# Fitting a nanobody to the helices and strands of ParE

The nanobody covers a surface built from helices and neighbouring strands on the plasmid stabilization system protein ParE, from Myxococcia. Acidic side chains line one helical stretch, while leucines and other nonpolar residues lie alongside. Every structure and outcome here reflects a computational prediction, with nothing measured at the bench.

Target sequence: MIHLELHPGAAQEVDAIIDWYEDQREGLGAEFLAQLRRDLQSITENPRTNPPWPGARTRALDVRRFIMERFPFVLPYVMREDLVVVLAIAHVRRRPGYWLERAKPPRRR

Starting nanobody: QVQLVESGGGLVQAGGSLRLSCAASGFTSDVWRMEWYRQAPGKEREGVAAISSDGHGTRYADSVKGRFTISRDNAKNTVYLQMNSLKPEDTAVYYCNVIVLGRSEVLTDYWGQGTQVTVSA

This is the structural model for those sequences.
């Protein structure tokens, strides 16, 4: 069973993106969220078929990427056994890899 | 049991104030984003106010800006809508919407049953 979670940084990005699209047009943030839900489901259905993120550091961390439909975002994610961790909801024009530190496993308590 | 309990609706004269509350309980996942919507008779449901997970991001419909204030108490998983300077146009059923974030419920939303707000001229 594949489970999925958003890194806290990615969750904050979803918040900001929803608000930004609602400022542009009422209901557009809701459309973004609906598309994001579909794309997250697609990742959980075939998490190992999406291409790796290019670059030596991202390949060493086994970061994969999913390109969102309809909206200009890319979803970098990693797998930890049966868990998908989505690292960011990254706008295509933002600096690639700003989310790399999120790929580290969480601290043990 | 997952529950959303809305309260604070009622009948008020124009110019008056009401404070709506929505308490979320029974969730095992984090209550991440909380929103208020309203639906007047014969109209589509519309967004009224939204508040981000940490409480710092707030958003309002143009028709309520300056009159309504959304806030949240994360210790109680409760969202509030302070409604001041109420107008007859604010008459509607007000709904609480919460979005949860967890492993099995990623971005799943839940809706309250609604509370009636009636503003008399």
């Amino acid at each position: 069973m594949i489970h999925l979670e958003l890194h806290p940084g990615a969750a904050q990005e979803v918040d900001a993106i929803i608000d930004w699209y609602e400022d542009q047009r009422e209901g557009l943030g809701a459309e973004f969220l609906a598309q994001l839900r579909r794309d997250l489901q697609s990742i959980t259905e075939n998490p190992r078929t999406n291409p790796p993120w290019p670059g030596a550091r991202t390949r060493a961390l086994d970061v994969r990427r999913f390109i969102m439909e309809r909206f200009p975002f890319v979803l970098p994610y990693v797998m930890r056994e049966d868990l998908v961790v989505v690292l960011a909801i990254a706008h295509v024009r933002r600096r690639p890899g700003y989310w790399l530190e999120r790929a580290k496993p969480p601290r043990r308590r | 049991q997952v529950q959303l309990v809305e309260s604070g609706g009622g009948l008020v004269q124009a110019g008056g104030s009401l404070r709506l509350s929505c308490a979320a309980s029974g969730f095992t996942s984090d209550v991440w984003r909380m929103e208020w919507y309203r639906q007047a008779p014969g109209k589509e449901r519309e967004g009224v106010a939204a508040i981000s997970s940490d409480g710092h991001g707030t958003r309002y419909a143009d028709s309520v800006k300056g009159r309504f204030t959304i806030s949240r108490d994360n210790a109680k998983n409760t969202v509030y809508l302070q409604m001041n300077s109420l107008k007859p146009e604010d008459t509607a059923v007000y709904y609480c919407n919460v979005i949860v974030l967890g492993r099995s419920e990623v971005l799943t939303d839940y809706w309250g049953q609604g509370t009636q707000v009636t503003v008399s001229a």

Numbering runs sequentially along each chain, without an antibody scheme. In the nanobody's first binding loop, CDR1, Arg33 forms salt bridges with target Asp15 and Asp19. In CDR2, Arg59 pairs with target Asp23, while CDR3 reaches the target's leucines.

## CDR2 and the far end of CDR3

Q: What happens on swapping serine 53 to arginine in CDR2?

A: Predicted binding is essentially unchanged, so the starting design stays. The backbone of Ser53 hydrogen bonds to target Asp15, whereas Arg53 only grazes it, despite their opposite charges. Elsewhere, binder Asp109 settles against target Arg37, which may offset the loss.

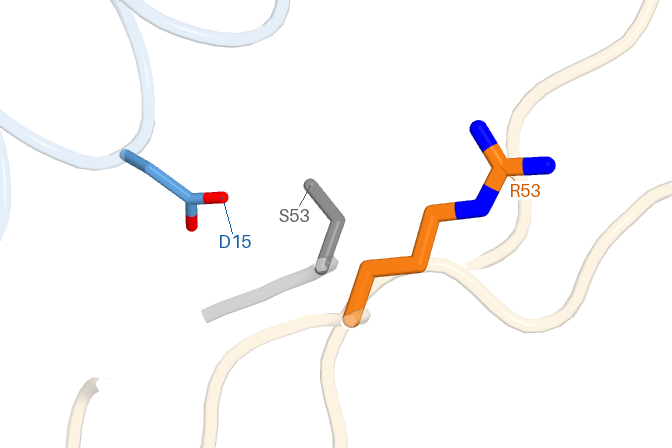
Serine 53 to arginine, with the old side chain in gray, the new in orange and target Asp15 in blue. These views use one predicted model apiece and draw its polar contacts as dashes; a bond that most other predictions lack is treated as absent in the text.

Q: How does a CDR3 mutant with leucine 107 to methionine and aspartate 109 to glutamate fare?

A: It is a poorer predicted binder. Leu107 rests against target Leu33 and Leu36, and its backbone hydrogen bonds to target Arg37, which Asp109 just brushes. The mutant cannot be placed reliably. Flexible methionine may fit less snugly than leucine, but either swap could be responsible.

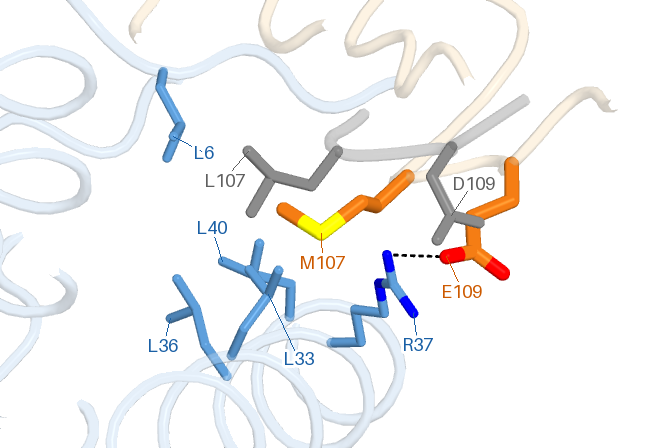
Leucine 107 to methionine and aspartate 109 to glutamate, with target Leu33, Leu36 and Arg37.

Q: What about valine 106 to proline, leucine 107 to isoleucine and aspartate 109 to serine?

A: Computed binding goes down. Val106 lies against target Leu4, extending the nonpolar contact made by Leu107. Proline restricts the backbone and isoleucine branches closer to it, so the loop might be distorted, though there is no dependable structure to check.

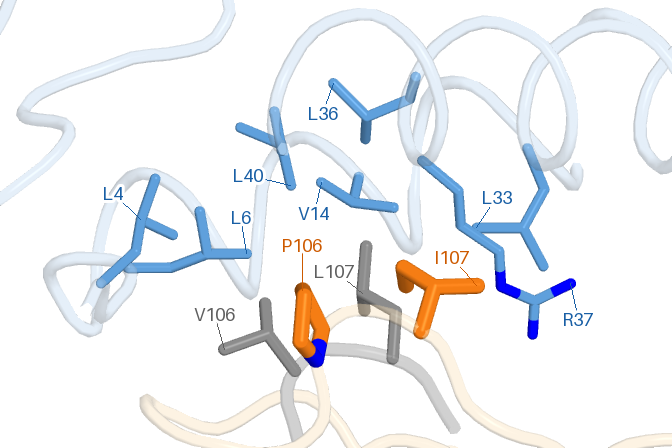
Valine 106 to proline and leucine 107 to isoleucine, with target Leu4, Leu33 and Leu36.

Q: What does aspartate 109 to tyrosine do alone?

A: This swap is predicted to diminish binding. Although Asp109 scarcely reaches target Arg37, their opposite charges could still attract, or a bulky ring might not fit here. The mutant's placement is too uncertain to tell.

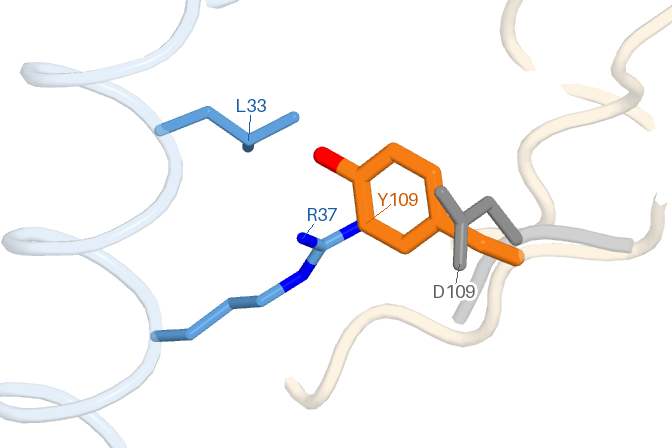
Aspartate 109 to tyrosine, with target Leu33 and Arg37.

Q: How do serine 52 to valine in CDR2 and isoleucine 99 to leucine in CDR3 work out?

A: The mutant is inferior by the score. Ser52 makes only glancing contact with target Asp15, as does Ile99 with target Leu33. Such faint contacts do not explain the decline, and the new ones cannot be established.

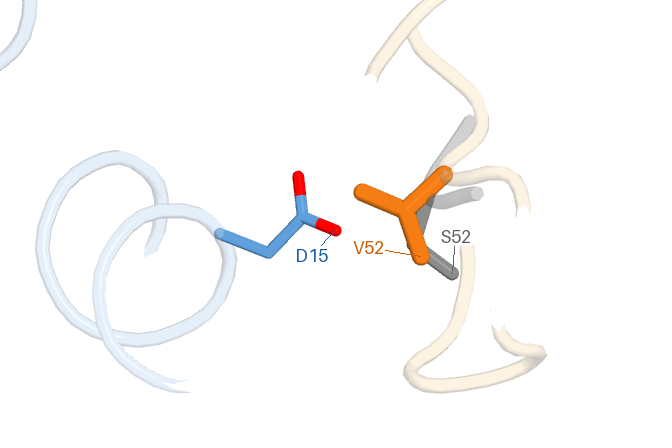
Serine 52 to valine, with target Asp15.

Q: What follows from serine 53 to proline?

A: Predicted binding is reduced, and no clear docking emerges. Proline lacks the backbone amide hydrogen that Ser53 can offer target Asp15. Yet arginine loses that bond without penalty, so proline's rigidity may be the greater problem.

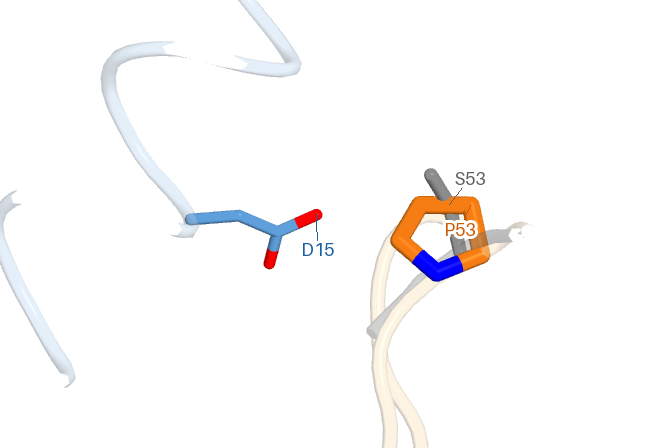
Serine 53 to proline, shown with target Asp15.

Q: What if serine 52 to aspartate accompanies leucine 107 to phenylalanine?

A: The pair makes a poorer predicted binder, leaving the starting design as the best so far. Asp52 might repel target Asp15, and Phe107 might crowd target Leu33 and Leu36 where leucine fits. Without a trustworthy pose, both ideas remain conjecture.

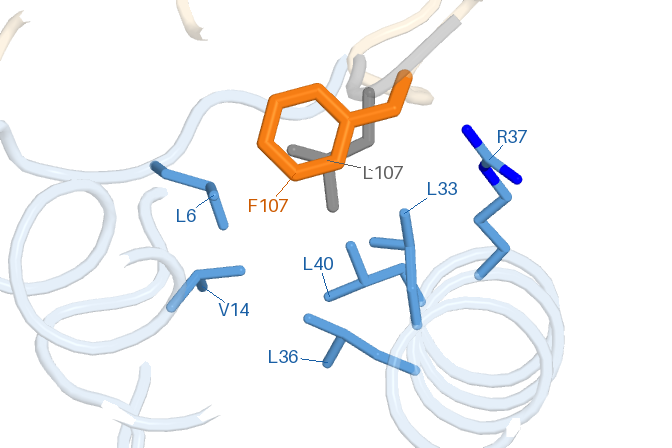
Leucine 107 to phenylalanine, with target Leu33, Leu36, Arg37 and Leu40.

## The middle of CDR3 and the target's strands

Q: What is the effect of glutamate 105 to serine in CDR3?

A: Computed binding goes up, and this becomes the best design so far. Neither residue keeps a steady hold on the target, so the effect seems indirect, perhaps from removing negative charge near an acidic surface.

The nanobody shifts. Its Leu101 moves from target Leu6 to Val14 and Asp15, and its Val31 meets target Ala11. Meanwhile, binder Trp32 leaves target Val14, and binder Arg103 leaves target Leu83.

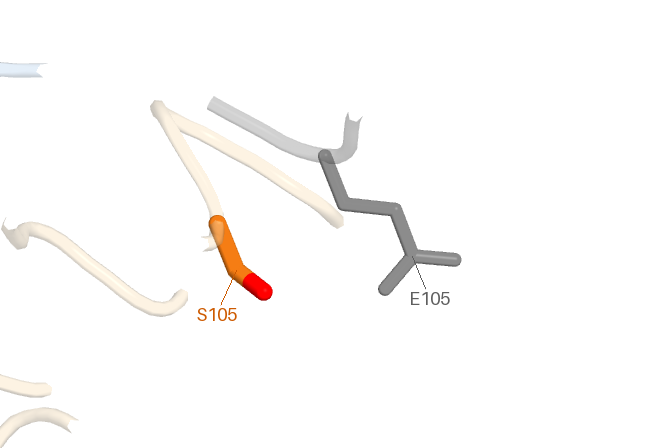
Glutamate 105 to serine, with no target residue near enough to draw.

Q: With Ser105 in place, what comes of serine 52 to histidine, leucine 101 to phenylalanine and arginine 103 to tyrosine?

A: Together they are predicted to boost binding, and all three are kept. Where Ser52 only skims target Asp15 and Asp19, His52 presses against the first and hydrogen bonds to the second. Phe101 retains leucine's contacts with target Val14 and Asp15 and adds Leu6 and Ala11. Tyr103 trades arginine's contact with target Glu5 for His3 and Leu83 on the strands.

Elsewhere, binder Arg59 gains contact with target Asp19 but loses a salt bridge to Glu22, while binder Val31 and Val106 release target Ala11 and Leu6, respectively. The rings plausibly fill the interface better, though no single swap can take the credit.

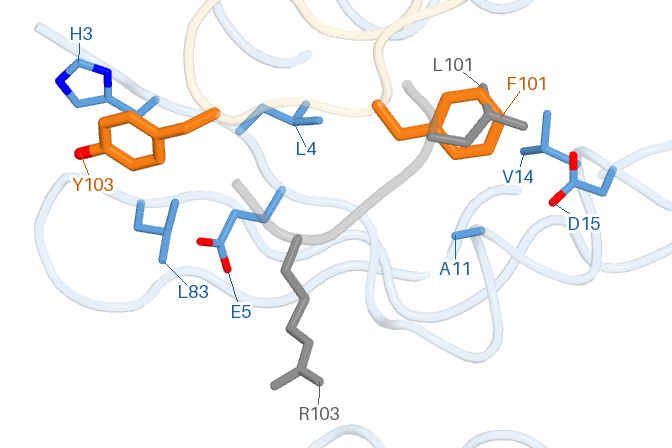
Leucine 101 to phenylalanine and arginine 103 to tyrosine, with target His3, Glu5, Ala11, Val14, Asp15 and Leu83.

Q: How does this design respond to phenylalanine 101 to glycine and tyrosine 103 to arginine?

A: Predicted binding is sharply reduced, with no reliable placement. Glycine removes the ring spanning target Leu6, Ala11, Val14 and Asp15, and arginine replaces the ring against target His3 and Leu83. Lost packing and a floppier loop are plausible causes.

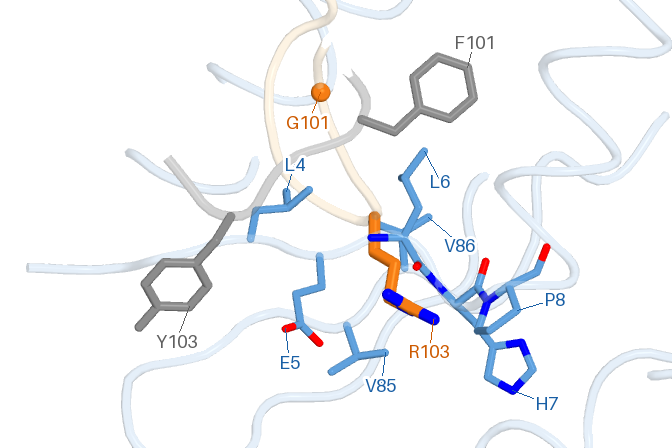
Phenylalanine 101 to glycine and tyrosine 103 to arginine, with target Leu4, Glu5 and Leu6.

Q: What results from phenylalanine 101 to tyrosine with aspartate 109 to glycine?

A: This mutant is far inferior by the score. In the best design so far, Asp109 forms a salt bridge with target Arg37, which glycine cannot supply. Tyr101 adds a hydroxyl to a well-packed ring, but its contacts are unknown because the docking is uncertain.

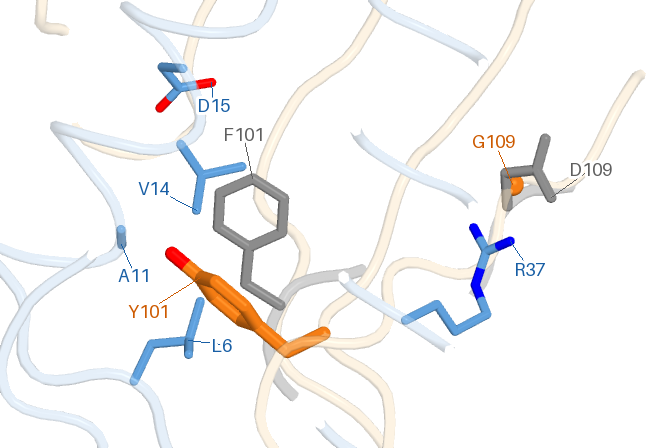
Phenylalanine 101 to tyrosine and aspartate 109 to glycine, with target Leu6, Val14, Asp15 and Arg37.

Q: What results from phenylalanine 101 to tyrosine with threonine 108 to glutamine?

A: Predicted binding is improved, and both swaps carry forward. Tyr101 preserves the ring's packing and adds a hydrogen bond to target Asp15. Thr108 lightly touches target Arg37, while Gln108 has no lasting partner. The new bond is an appealing explanation, although the swaps are not separated. Since tyrosine is acceptable here, suspicion for the previous mutant falls on Gly109.

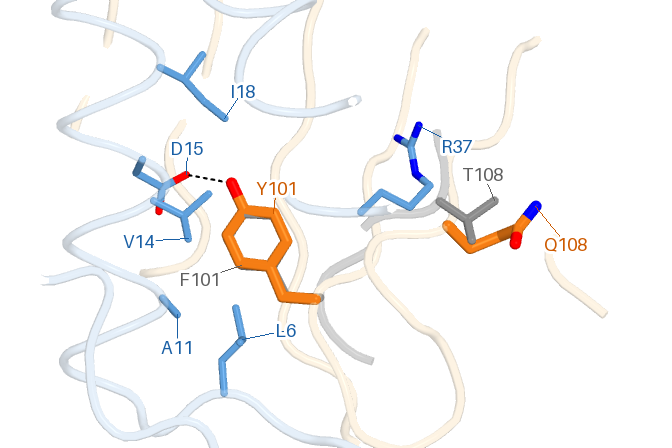
Phenylalanine 101 to tyrosine and threonine 108 to glutamine, with target Leu6, Ala11, Val14, Asp15 and Arg37.

## Along the target's helices

Q: Where do histidine 52 to serine and aspartate 109 to glutamate lead?

A: Computed binding goes down steeply. Ser52 hardly reaches target Asp15 and Asp19, giving up histidine's packing and hydrogen bond. Glu109 keeps the charge but loses the salt bridge to target Arg37. Binder Tyr101 and Val106 also part from target Leu6 and Leu40, respectively. New contacts, from binder Val31 to target Ala11 and Gln12 and from binder Arg59 to target Asp19, apparently cannot compensate.

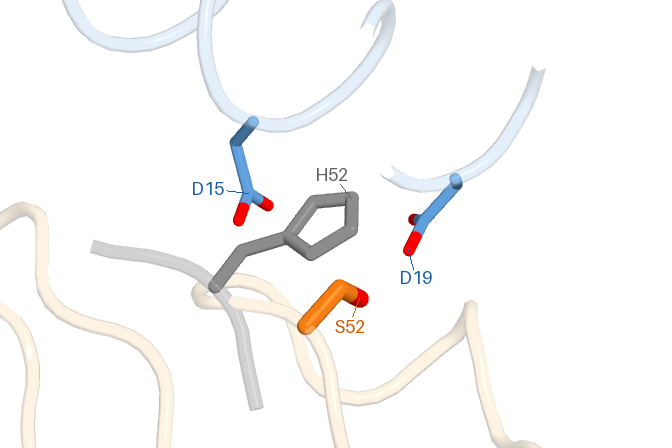
Histidine 52 to serine, with target Asp15 and Asp19.

Q: What about valine 31 to proline in CDR1, glycine 47 to glutamate in the framework and aspartate 54 to glycine in CDR2?

A: The result is a much poorer predicted binder whose position is unresolved. Val31 is only marginally in contact with target Ala11, as is Asp54 with target Gln12 and Asp15. The backbone of Gly47, however, hydrogen bonds to target Glu26, so glutamate there could bring like charges together. The other swaps might also reshape their loops.

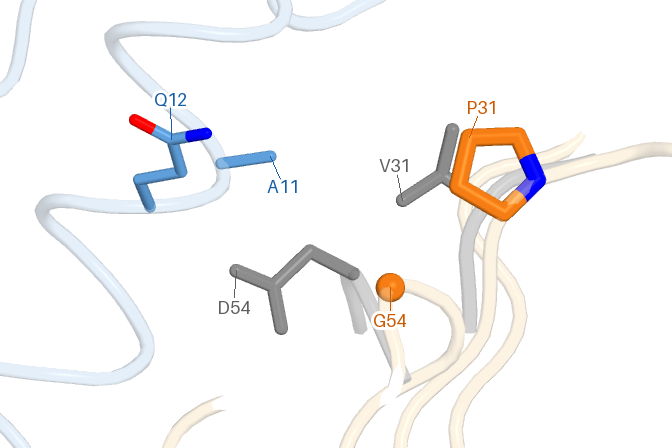
Valine 31 to proline and aspartate 54 to glycine, with target Ala11 and Gln12.

Q: How do glycine 47 to arginine, leucine 107 to aspartate and aspartate 109 to glutamate combine?

A: They are predicted to diminish binding greatly. Arg47 exchanges the backbone bond to target Glu26 for a salt bridge with Glu22, and this time Glu109 keeps the bridge to target Arg37. Asp107, though, loses all of leucine's contacts with target Leu33, Leu36, Arg37 and Leu40. Binder Arg33, Arg59 and Val106 shed contacts too. Placing a charge at a nonpolar patch is the likeliest cause, although it is not tested alone.

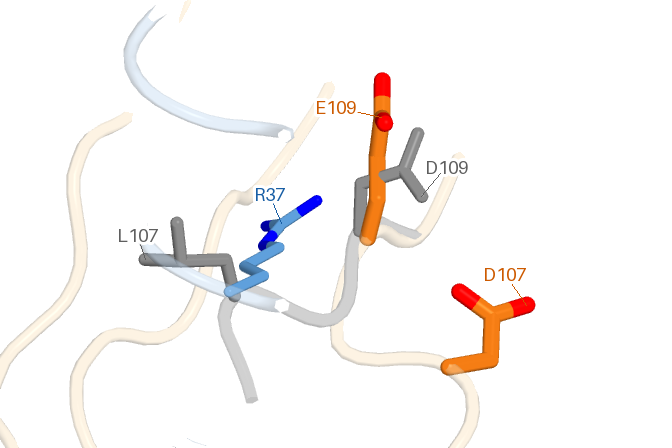
Leucine 107 to aspartate and aspartate 109 to glutamate, with target Arg37.

Q: What do serine 53 to methionine and tyrosine 103 to methionine bring?

A: Predicted binding is greatly reduced, and neither is kept. Met53 leans on target Ala11 and Gln12 but forfeits serine's hydrogen bonds to Asp15. Met103 merely grazes the strands where Tyr103 rests on target His3. Because Arg53 is tolerated in the starting design, the loss of serine may not be the whole explanation.

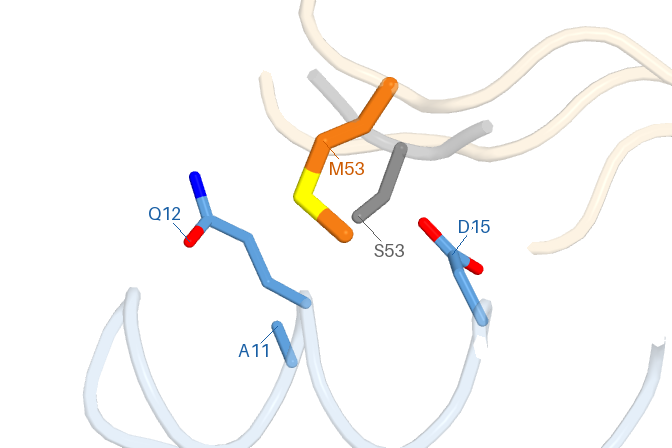
Serine 53 to methionine, with target Ala11, Gln12 and Asp15.

## The whole interface

The best design overall carries serine 52 to histidine, leucine 101 to tyrosine, arginine 103 to tyrosine, glutamate 105 to serine and threonine 108 to glutamine. It is a far better predicted binder than the start, and its interface is modelled with moderate confidence.

Final nanobody: QVQLVESGGGLVQAGGSLRLSCAASGFTSDVWRMEWYRQAPGKEREGVAAIHSDGHGTRYADSVKGRFTISRDNAKNTVYLQMNSLKPEDTAVYYCNVIVYGYSSVLQDYWGQGTQVTVSA

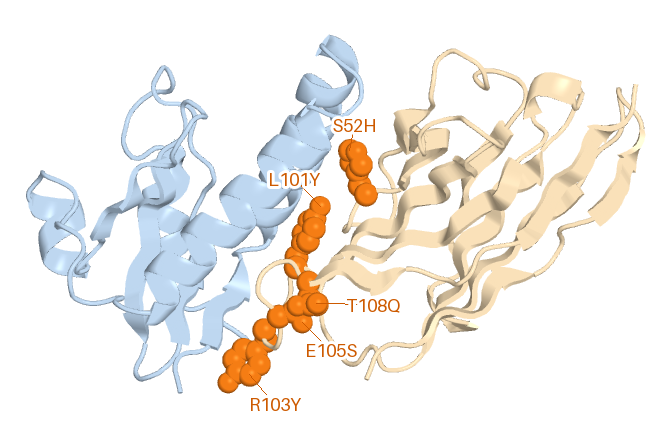
The final complex, with the target pale blue, the binder pale orange and side chains that differ from the start as orange spheres.

Along the target's acidic stretch, from Asp15 to Asp23, the predictions favor positive charges and hydrogen bond donors, supplied by binder Arg33, His52, Ser53 and Arg59. Binder Gly47 adds a backbone bond to target Glu26.

In CDR3, they favor aromatic rings at 101 and 103, with Tyr101 both covering nonpolar surface and bonding to target Asp15. They also favor Leu107 against target Leu33, Leu36 and Leu40, Asp109 opposite target Arg37, and serine over glutamate at binder position 105.

Single swaps argue against proline at binder position 53 and tyrosine at 109. Combined swaps suggest, less directly, avoiding glycine at 101 or 109, acidic residues at 47 or 52, and replacement of Leu107, even by a close chemical relative.